Side-chain requirements for a minibinder against a PTS subunit IIA

The target is subunit IIA of a PTS sugar transporter from Enorma phocaeensis, possibly a single domain of it. The site combines hydrophobic side chains from helices and loops with exposed loop backbone and several charged residues.

Target sequence: MLQPELFARNVQLQGGPDAYIDYLGSLCIAGEFADEDFIRDVHLRERISSTAFTERLAIPHSIDTYAARSFIAVLHNDTSIPWGRHDVNFVLLIGIAREDMGYFRDVLDIIIELFSSVDDTMRLMQTDTFEEFLRAFTHDLG

Starting 66-residue minibinder: QSSSYKFEIAFFMALFLAAKERGGGASGILKEFLENQIDSLEEGEFDEEQRELLEFLKELLRMFDQ

Predicted complex (target, then binder):
Amino acid sequence: MLQPELFARNVQLQGGPDAYIDYLGSLCIAGEFADEDFIRDVHLRERISSTAFTERLAIPHSIDTYAARSFIAVLHNDTSIPWGRHDVNFVLLIGIAREDMGYFRDVLDIIIELFSSVDDTMRLMQTDTFEEFLRAFTHDLG
Amino acid sequence: QSSSYKFEIAFFMALFLAAKERGGGASGILKEFLENQIDSLEEGEFDEEQRELLEFLKELLRMFDQ
Repeated sequence: MLQPELFARNVQLQGGPDAYIDYLGSLCIAGEFADEDFIRDVHLRERISSTAFTERLAIPHSIDTYAARSFIAVLHNDTSIPWGRHDVNFVLLIGIAREDMGYFRDVLDIIIELFSSVDDTMRLMQTDTFEEFLRAFTHDLG
Repeated sequence: QSSSYKFEIAFFMALFLAAKERGGGASGILKEFLENQIDSLEEGEFDEEQRELLEFLKELLRMFDQ
């Protein structure tokens, strides 16, 4: 699900959450993980209510549209960005393929585990490269 | 009746179950998130799917108080 081509580091944009959804969405389209209908559905979802979940995390996702391939597209920023009522350092755009709907809960379980722990969140904040982020996200302890 | 919000219902059910299992800070985070989602839905225009989602979220919030 995590892919190096879907990992953005220290990107600051104008235009609020819509701009960041479009940015991460363009990476997903270029990698053939999703299409414009999927990204449109993510925008529609965000308009219903903000997906800022914690102080540091937003989790934009679709209402009904499947991704072509399951993915998590990541924005990892040292300087926070405004998202609803929060200023977030992480944006995790989630897409689930039809055949992978059984994994949706597993993905959310990992996210909640990491971002409900101050220690785990700070460990993620301290990563820089995709490989470091992946290792921290998957709890790859040596 | 047709539901076009299947990912959203699955999303909140998964969040609820994960937060309840962990307890403590995770439950507080989810409770605040649910309250904000309910406030946003109550301020918007209702269609039938949004009304059903609102009722579901209110039920989840009540379950935290048990």

All structures and outcomes here are computed predictions, not assay results. The binder's first helix runs from the loop around target I63 toward target E113, and its second lies along target residues I48 to T54. Each trial mutates the working design, the best binder so far, and is compared with it.

Trial 1 makes Y5T in the binder's N-terminal loop, where Y5 rests on target I48 and I63 and hydrogen bonds through its backbone to target D64. With Y5T, the binder is expected to bind about as tightly, and the working design is unchanged. T5 has no stable target contact, which suggests that the tyrosine contributes little.

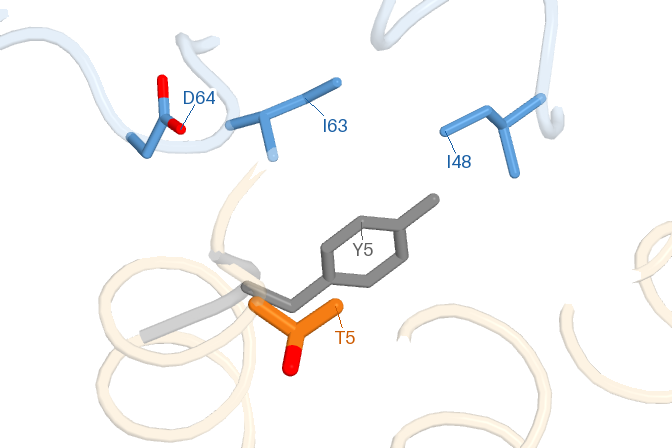
Y5T beside target I48, I63 and D64, with the old side chain gray, the new one orange and target residues blue. Each close-up shows one of several predicted models, with close polar atoms joined by dashes; only those that persist from model to model count as bonds in the text.

Trial 2 combines Y5F+A10P+F12H+R22I. Y5 touches target I48, I63 and D64, A10 meets target F104, F12 grazes target R45, and R22 bonds to target E113 and the D109 backbone. The variant's predicted affinity falls sharply, and it is dropped. No reliable complex emerges. Proline may disrupt the first helix, although its effect is not isolated.

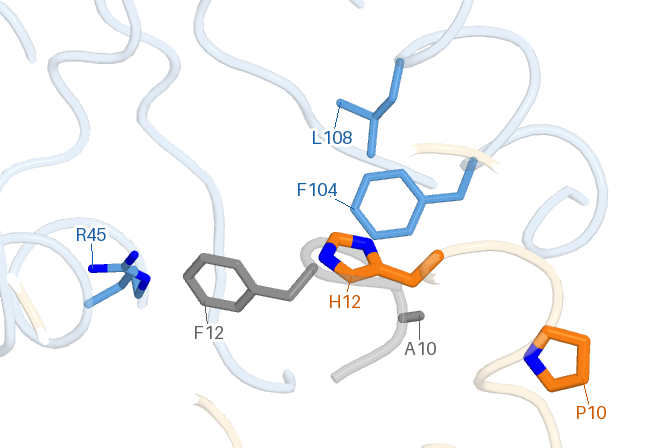
A10P and F12H laid onto the earlier design's pose, near target R45, F104 and L108.

Trial 3 tests Y5F alone, removing the hydroxyl from the ring against target I48 and I63. Modelled target engagement is comparable to that of the working design, which stays. F5 covers the same isoleucines, so the hydroxyl appears dispensable, and Y5F alone does not explain trial 2.

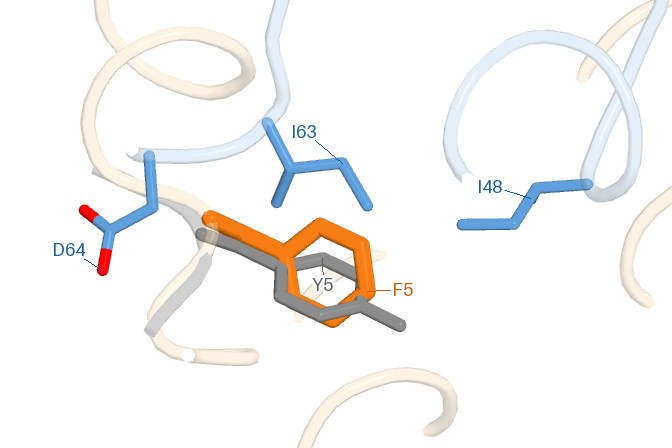
Y5F with target I48, I63 and D64.

Trial 4 makes Q37S in the second helix, where Q37 hydrogen bonds to target R45, S49 and the S50 backbone. With Q37S, the binder is expected to bind more tightly, and this becomes the working design. S37 only brushes target S49, and binder F7 loses contact with target F104. The contacts do not explain the gain, though glutamine may have been costly to fit here.

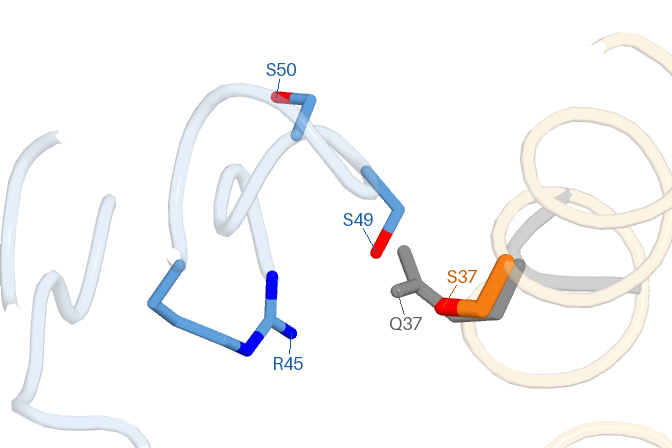
Q37S with target R45, S49 and S50.

Trial 5 introduces L15M+L17Y+R22H+F33L. L15 touches target F53 and I112, L17 meets target R105, R22 pairs with target E113, and F33 covers target T51, A52 and F53. Predicted affinity decreases greatly, and the variant is discarded. M15 and Y17 keep the same partners, but H22 trades the salt bridge for contact with target S116, and L33 scarcely reaches the target loop. Either loss could contribute.

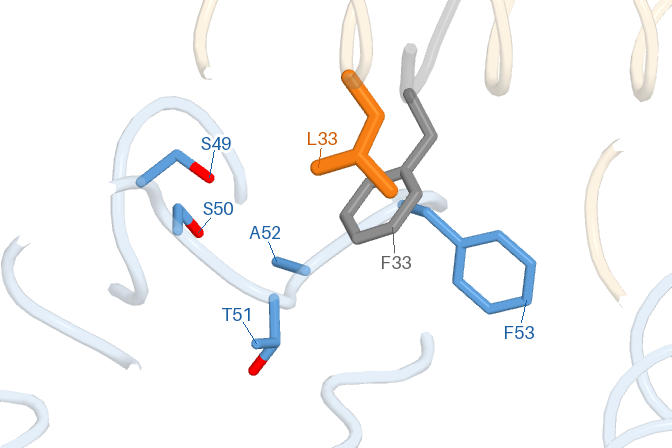
F33L beside target residues S49 to F53.

Trial 6 applies Y5F+A19Q+R22N+N36V. Y5 lies on target I48 and I63, A19 grazes target I112, R22 pairs with target E113, and N36 hydrogen bonds to target R85. Computed engagement is far below that of the working design, which is retained. The binder cannot be placed with confidence. Removing the polar links at binder positions 22 and 36 is one possible cause.

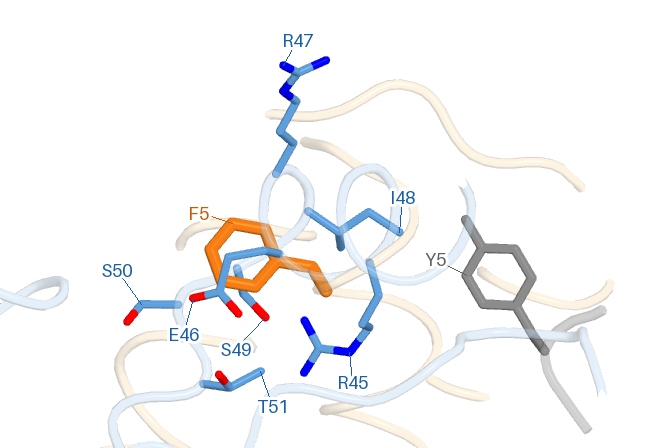
Y5F laid onto the earlier design's pose, with target residues R45 to T51.

Trial 7 makes Y5F+F7L+E8T+A18I. Y5 touches target I48 and I63, F7 covers target I63 to Y66 and M101, E8 bonds to target R45 and H61, and A18 meets target D109 and I112. With these mutations, the binder is expected to bind about as tightly, and none is kept. F5 and L7 hold similar contacts, T8 hydrogen bonds to the backbone of target S62 and I63, and I18 also reaches target L108. These additions may offset the lost E8 salt bridge.

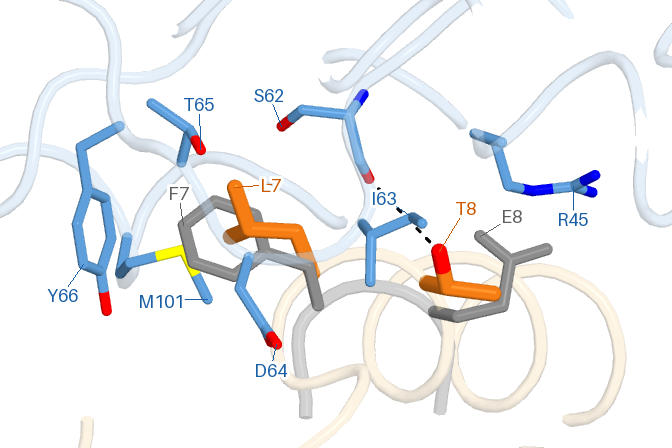
F7L and E8T with target R45, S62 to Y66 and M101.

Trial 8 combines F7M+L15P+R22Y+L30Y. F7 lies along the target I63 loop, L15 touches target F53 and I112, R22 pairs with target E113, and L30 skims target F53. The variant's predicted affinity drops steeply, and it is set aside. There is no dependable pose to interpret, but a proline in the middle of the first helix could distort much of the binding face.

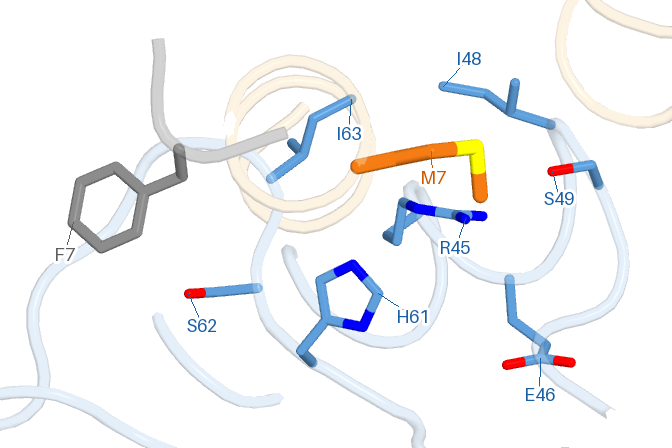
F7M laid onto the earlier design's pose, near target R45, I48, H61 and I63.

Trial 9 tests E8W, replacing the first-helix glutamate that forms a salt bridge with target R45 and a hydrogen bond with target H61. Modelled engagement is greatly reduced, and the working design stands. No credible bound arrangement is found. Since threonine is tolerated within trial 7, the bulk of tryptophan may matter more than the missing charge.

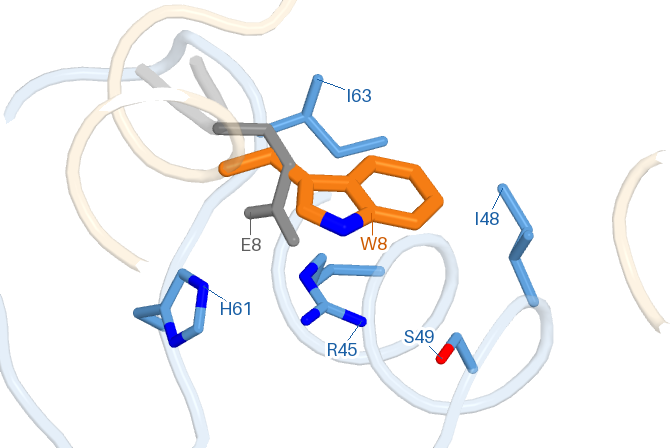
E8W among target R45, I48, S49, H61 and I63.

Trial 10 introduces S4G+F7I+F11Y+R22K. S4 grazes target D64, F7 lies along the target I63 loop, F11 sits among target I59, H61, F104 and L108, and R22 pairs with target E113. With this set, the binder is expected to bind less tightly, so it is not adopted. G4 and Y11 keep their partners, I7 stays on the loop, and K22 preserves the salt bridge. The contacts offer no clear cause, though the Y11 hydroxyl may suit its largely nonpolar pocket poorly.

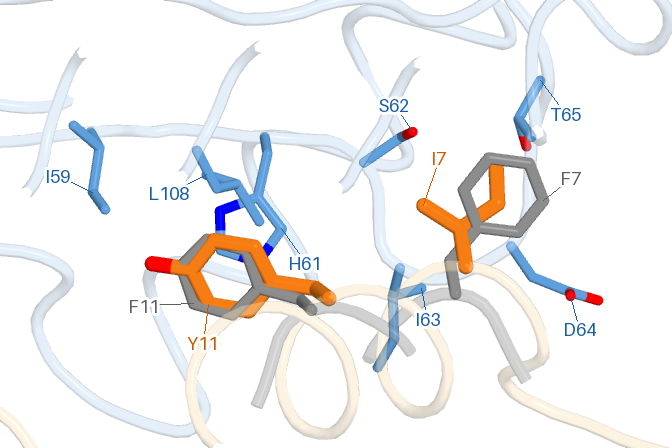
F7I and F11Y with target I59, H61 to T65 and L108.

Trial 11 applies F11Y+L15E+L17D+S37T. F11 occupies the pocket by target I59, L15 touches target F53 and I112, L17 meets target R105, and S37 brushes target S49. Computed affinity decreases greatly, and the variant is dropped. Its placement on the target is uncertain. A carboxylate at binder position 15 would face hydrophobic residues, a plausible penalty that is not tested separately.

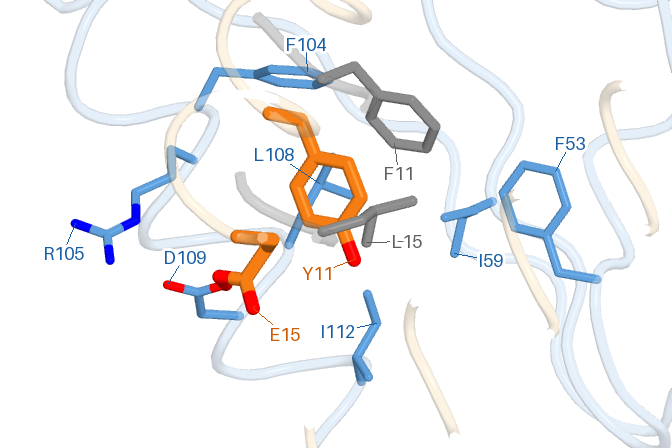
F11Y and L15E near target F53, I59, F104, L108 and I112.

Trial 12 makes A14Y in the first helix, where the alanine touches target R105 and L108. Predicted engagement improves, and A14Y joins Q37S in the working design. Y14 keeps those partners and adds target F104, which binder F7 also regains. The ring probably fills space that a methyl group leaves open.

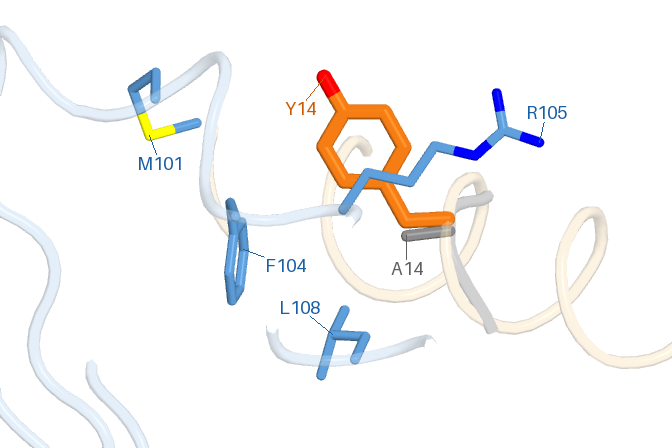
A14Y with target M101, F104, R105 and L108.

Trial 13 combines K6E+L30V+D39E+S40D. K6 grazes target D64, L30 skims target F53, D39 has no stable partner, and S40 rests on target S49. With these mutations, the binder is expected to bind more tightly, and all are carried forward. E6 makes a backbone hydrogen bond to target D64, and V30 settles against target F53. E39 and D40 form salt bridges with target R85, and D40 also bonds to the target S50 backbone. Charge pairing is a likely contributor, but no mutation can be credited alone.

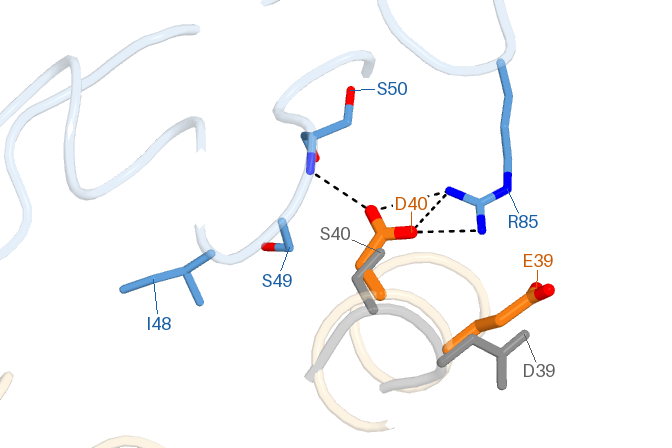
S40D and D39E with target I48, S49, S50 and R85.

Trial 14 tests F33H in the second helix, where the phenyl ring covers target T51, A52 and F53. The variant's predicted affinity decreases, and F33 stays. H33 still touches target T51 and F53 and hydrogen bonds to the target A52 backbone. That bond apparently does not compensate for a smaller, more polar ring on this surface.

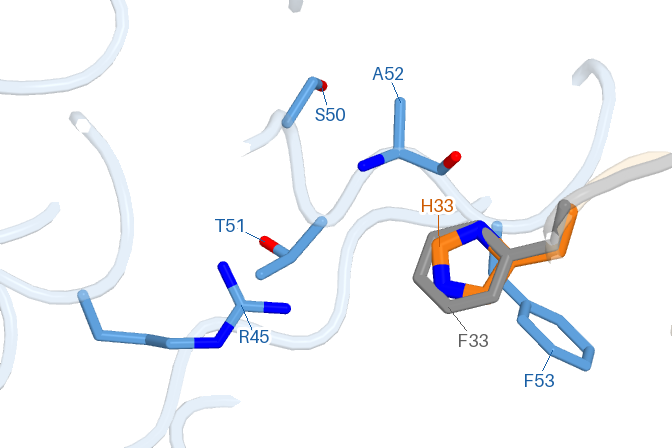
F33H with target R45 and S50 to F53.

Trial 15 introduces Y5F+F7I+I29V+E32R. Y5 touches target I48, I63 and D64, while F7 now contacts target H61 to I63, I96, M101 and F104. I29 meets target F53, T54 and S116, and E32 has no stable partner. Modelled engagement improves, and the set enters the working design. I7 lies along target I63 to Y66, retains target F104, and forms a backbone hydrogen bond with target I63. F5 and V29 keep most contacts, R32 makes no lasting one, and binder V30 gains target I112. A better fit along the loop may help, although F7I is not isolated.

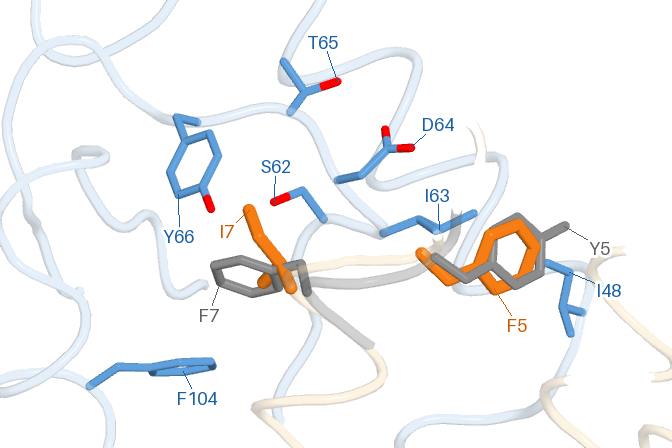
F7I and Y5F with target I48, S62 to Y66 and F104.

Trial 16 applies S4V+F12A+Y14N+R22W. S4 and F12 lightly touch target D64 and R45, respectively, Y14 covers target F104, R105 and L108, and R22 forms salt bridges with target D109 and E113. With this set, the binder is expected to bind less tightly, and it is rejected. V4 and A12 have no stable partners, N14 retains only target R105, and W22 rests on target E113. Lost aromatic packing and lost charge pairing are both plausible causes.

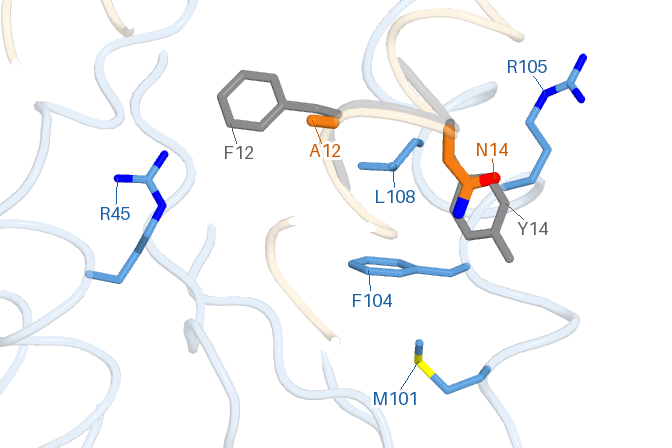
Y14N and F12A with target R45, M101, F104, R105 and L108.

Trial 17 makes E21P+R22E+A26L+D40N. E21 pairs with target R105 while lying near the like charge of target D109, and R22 pairs with target D109 and E113. A26 grazes target I112 and S116, and D40 engages target S49, S50 and R85. Predicted affinity falls sharply, and the variant is discarded. L26 makes firmer contact, but P21 and E22 disengage and N40 keeps only target S49. The lost salt bridges, an acid near target acids and a helical proline may all contribute.

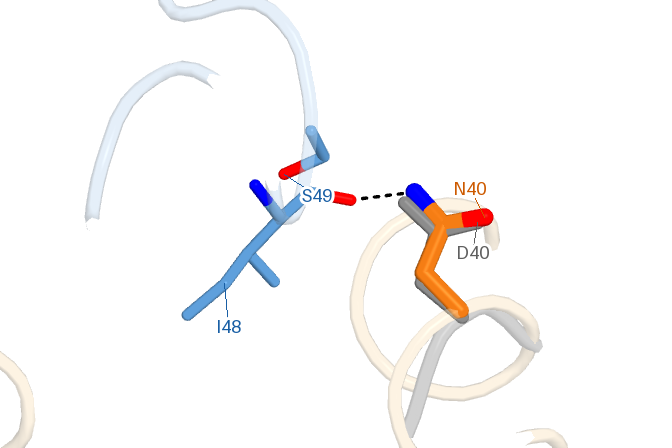
D40N with target I48 and S49, the old binder laid onto the new pose.

Trial 18 tests N36E in the second helix, where the asparagine lies against target R85. Computed engagement is comparable to that of the working design, so N36 remains. E36 still touches target R85 and hydrogen bonds to target H86. Another acid may add little because binder E39 and D40 already pair with that arginine.

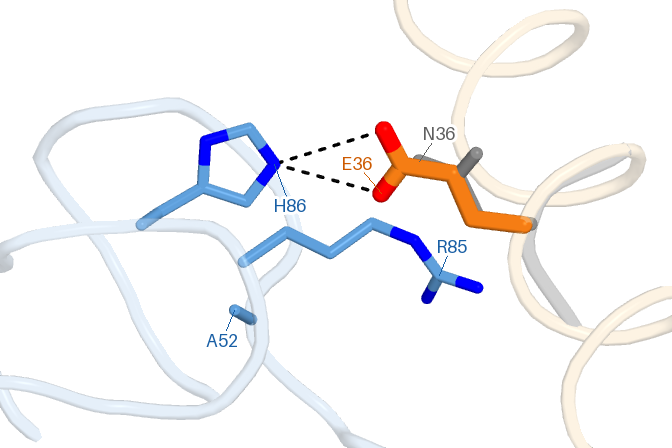
N36E with target A52, R85 and H86.

The best design overall comes from trial 15 and carries Y5F+K6E+F7I+A14Y+I29V+L30V+E32R+Q37S+D39E+S40D. It is predicted to bind far better than the starting design, with a confidently modelled interface.

Final sequence: QSSSFEIEIAFFMYLFLAAKERGGGASGVVKRFLENSIEDLEEGEFDEEQRELLEFLKELLRMFDQ

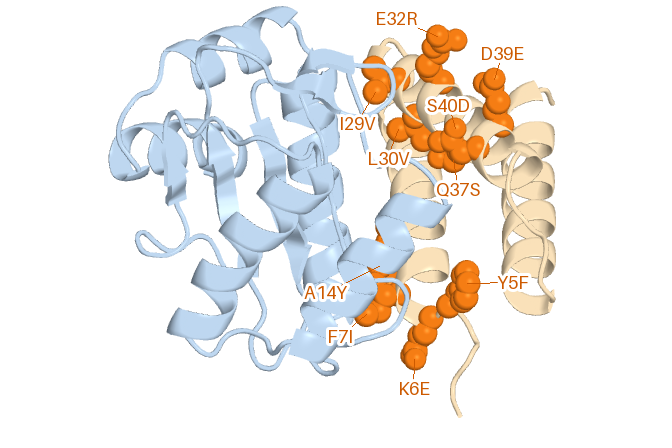
The whole final complex, with the target pale blue, the binder pale orange and side chains that differ from the start as orange spheres.

The predictions favor a hydrophobic center spread across the binder's first two helices. F11 and Y14 cover target F104 and L108, while L15, V29, V30 and F33 gather around target F53. Single mutations support tyrosine over alanine at binder position 14, phenylalanine over histidine at 33, and a small serine over glutamine at 37. An aliphatic residue at binder position 7 fits along the target I63 loop, and position 5 accepts tyrosine, phenylalanine or threonine.

Around this center, the predictions favor complementary charges: binder E8 against target R45, acids at binder positions 39 and 40 against target R85, and binder R22 against target D109 and E113. Every variant that replaces R22 is predicted to bind less well, although each carries other mutations too. They disfavor tryptophan at binder position 8 and, on the weaker evidence of combined mutations, proline in the first helix, tyrosine at 11, an acid at 15 and leucine at 33. An added hydrogen bond does not by itself ensure tighter predicted binding, and the size and polarity of the side chain appear to matter at least as much.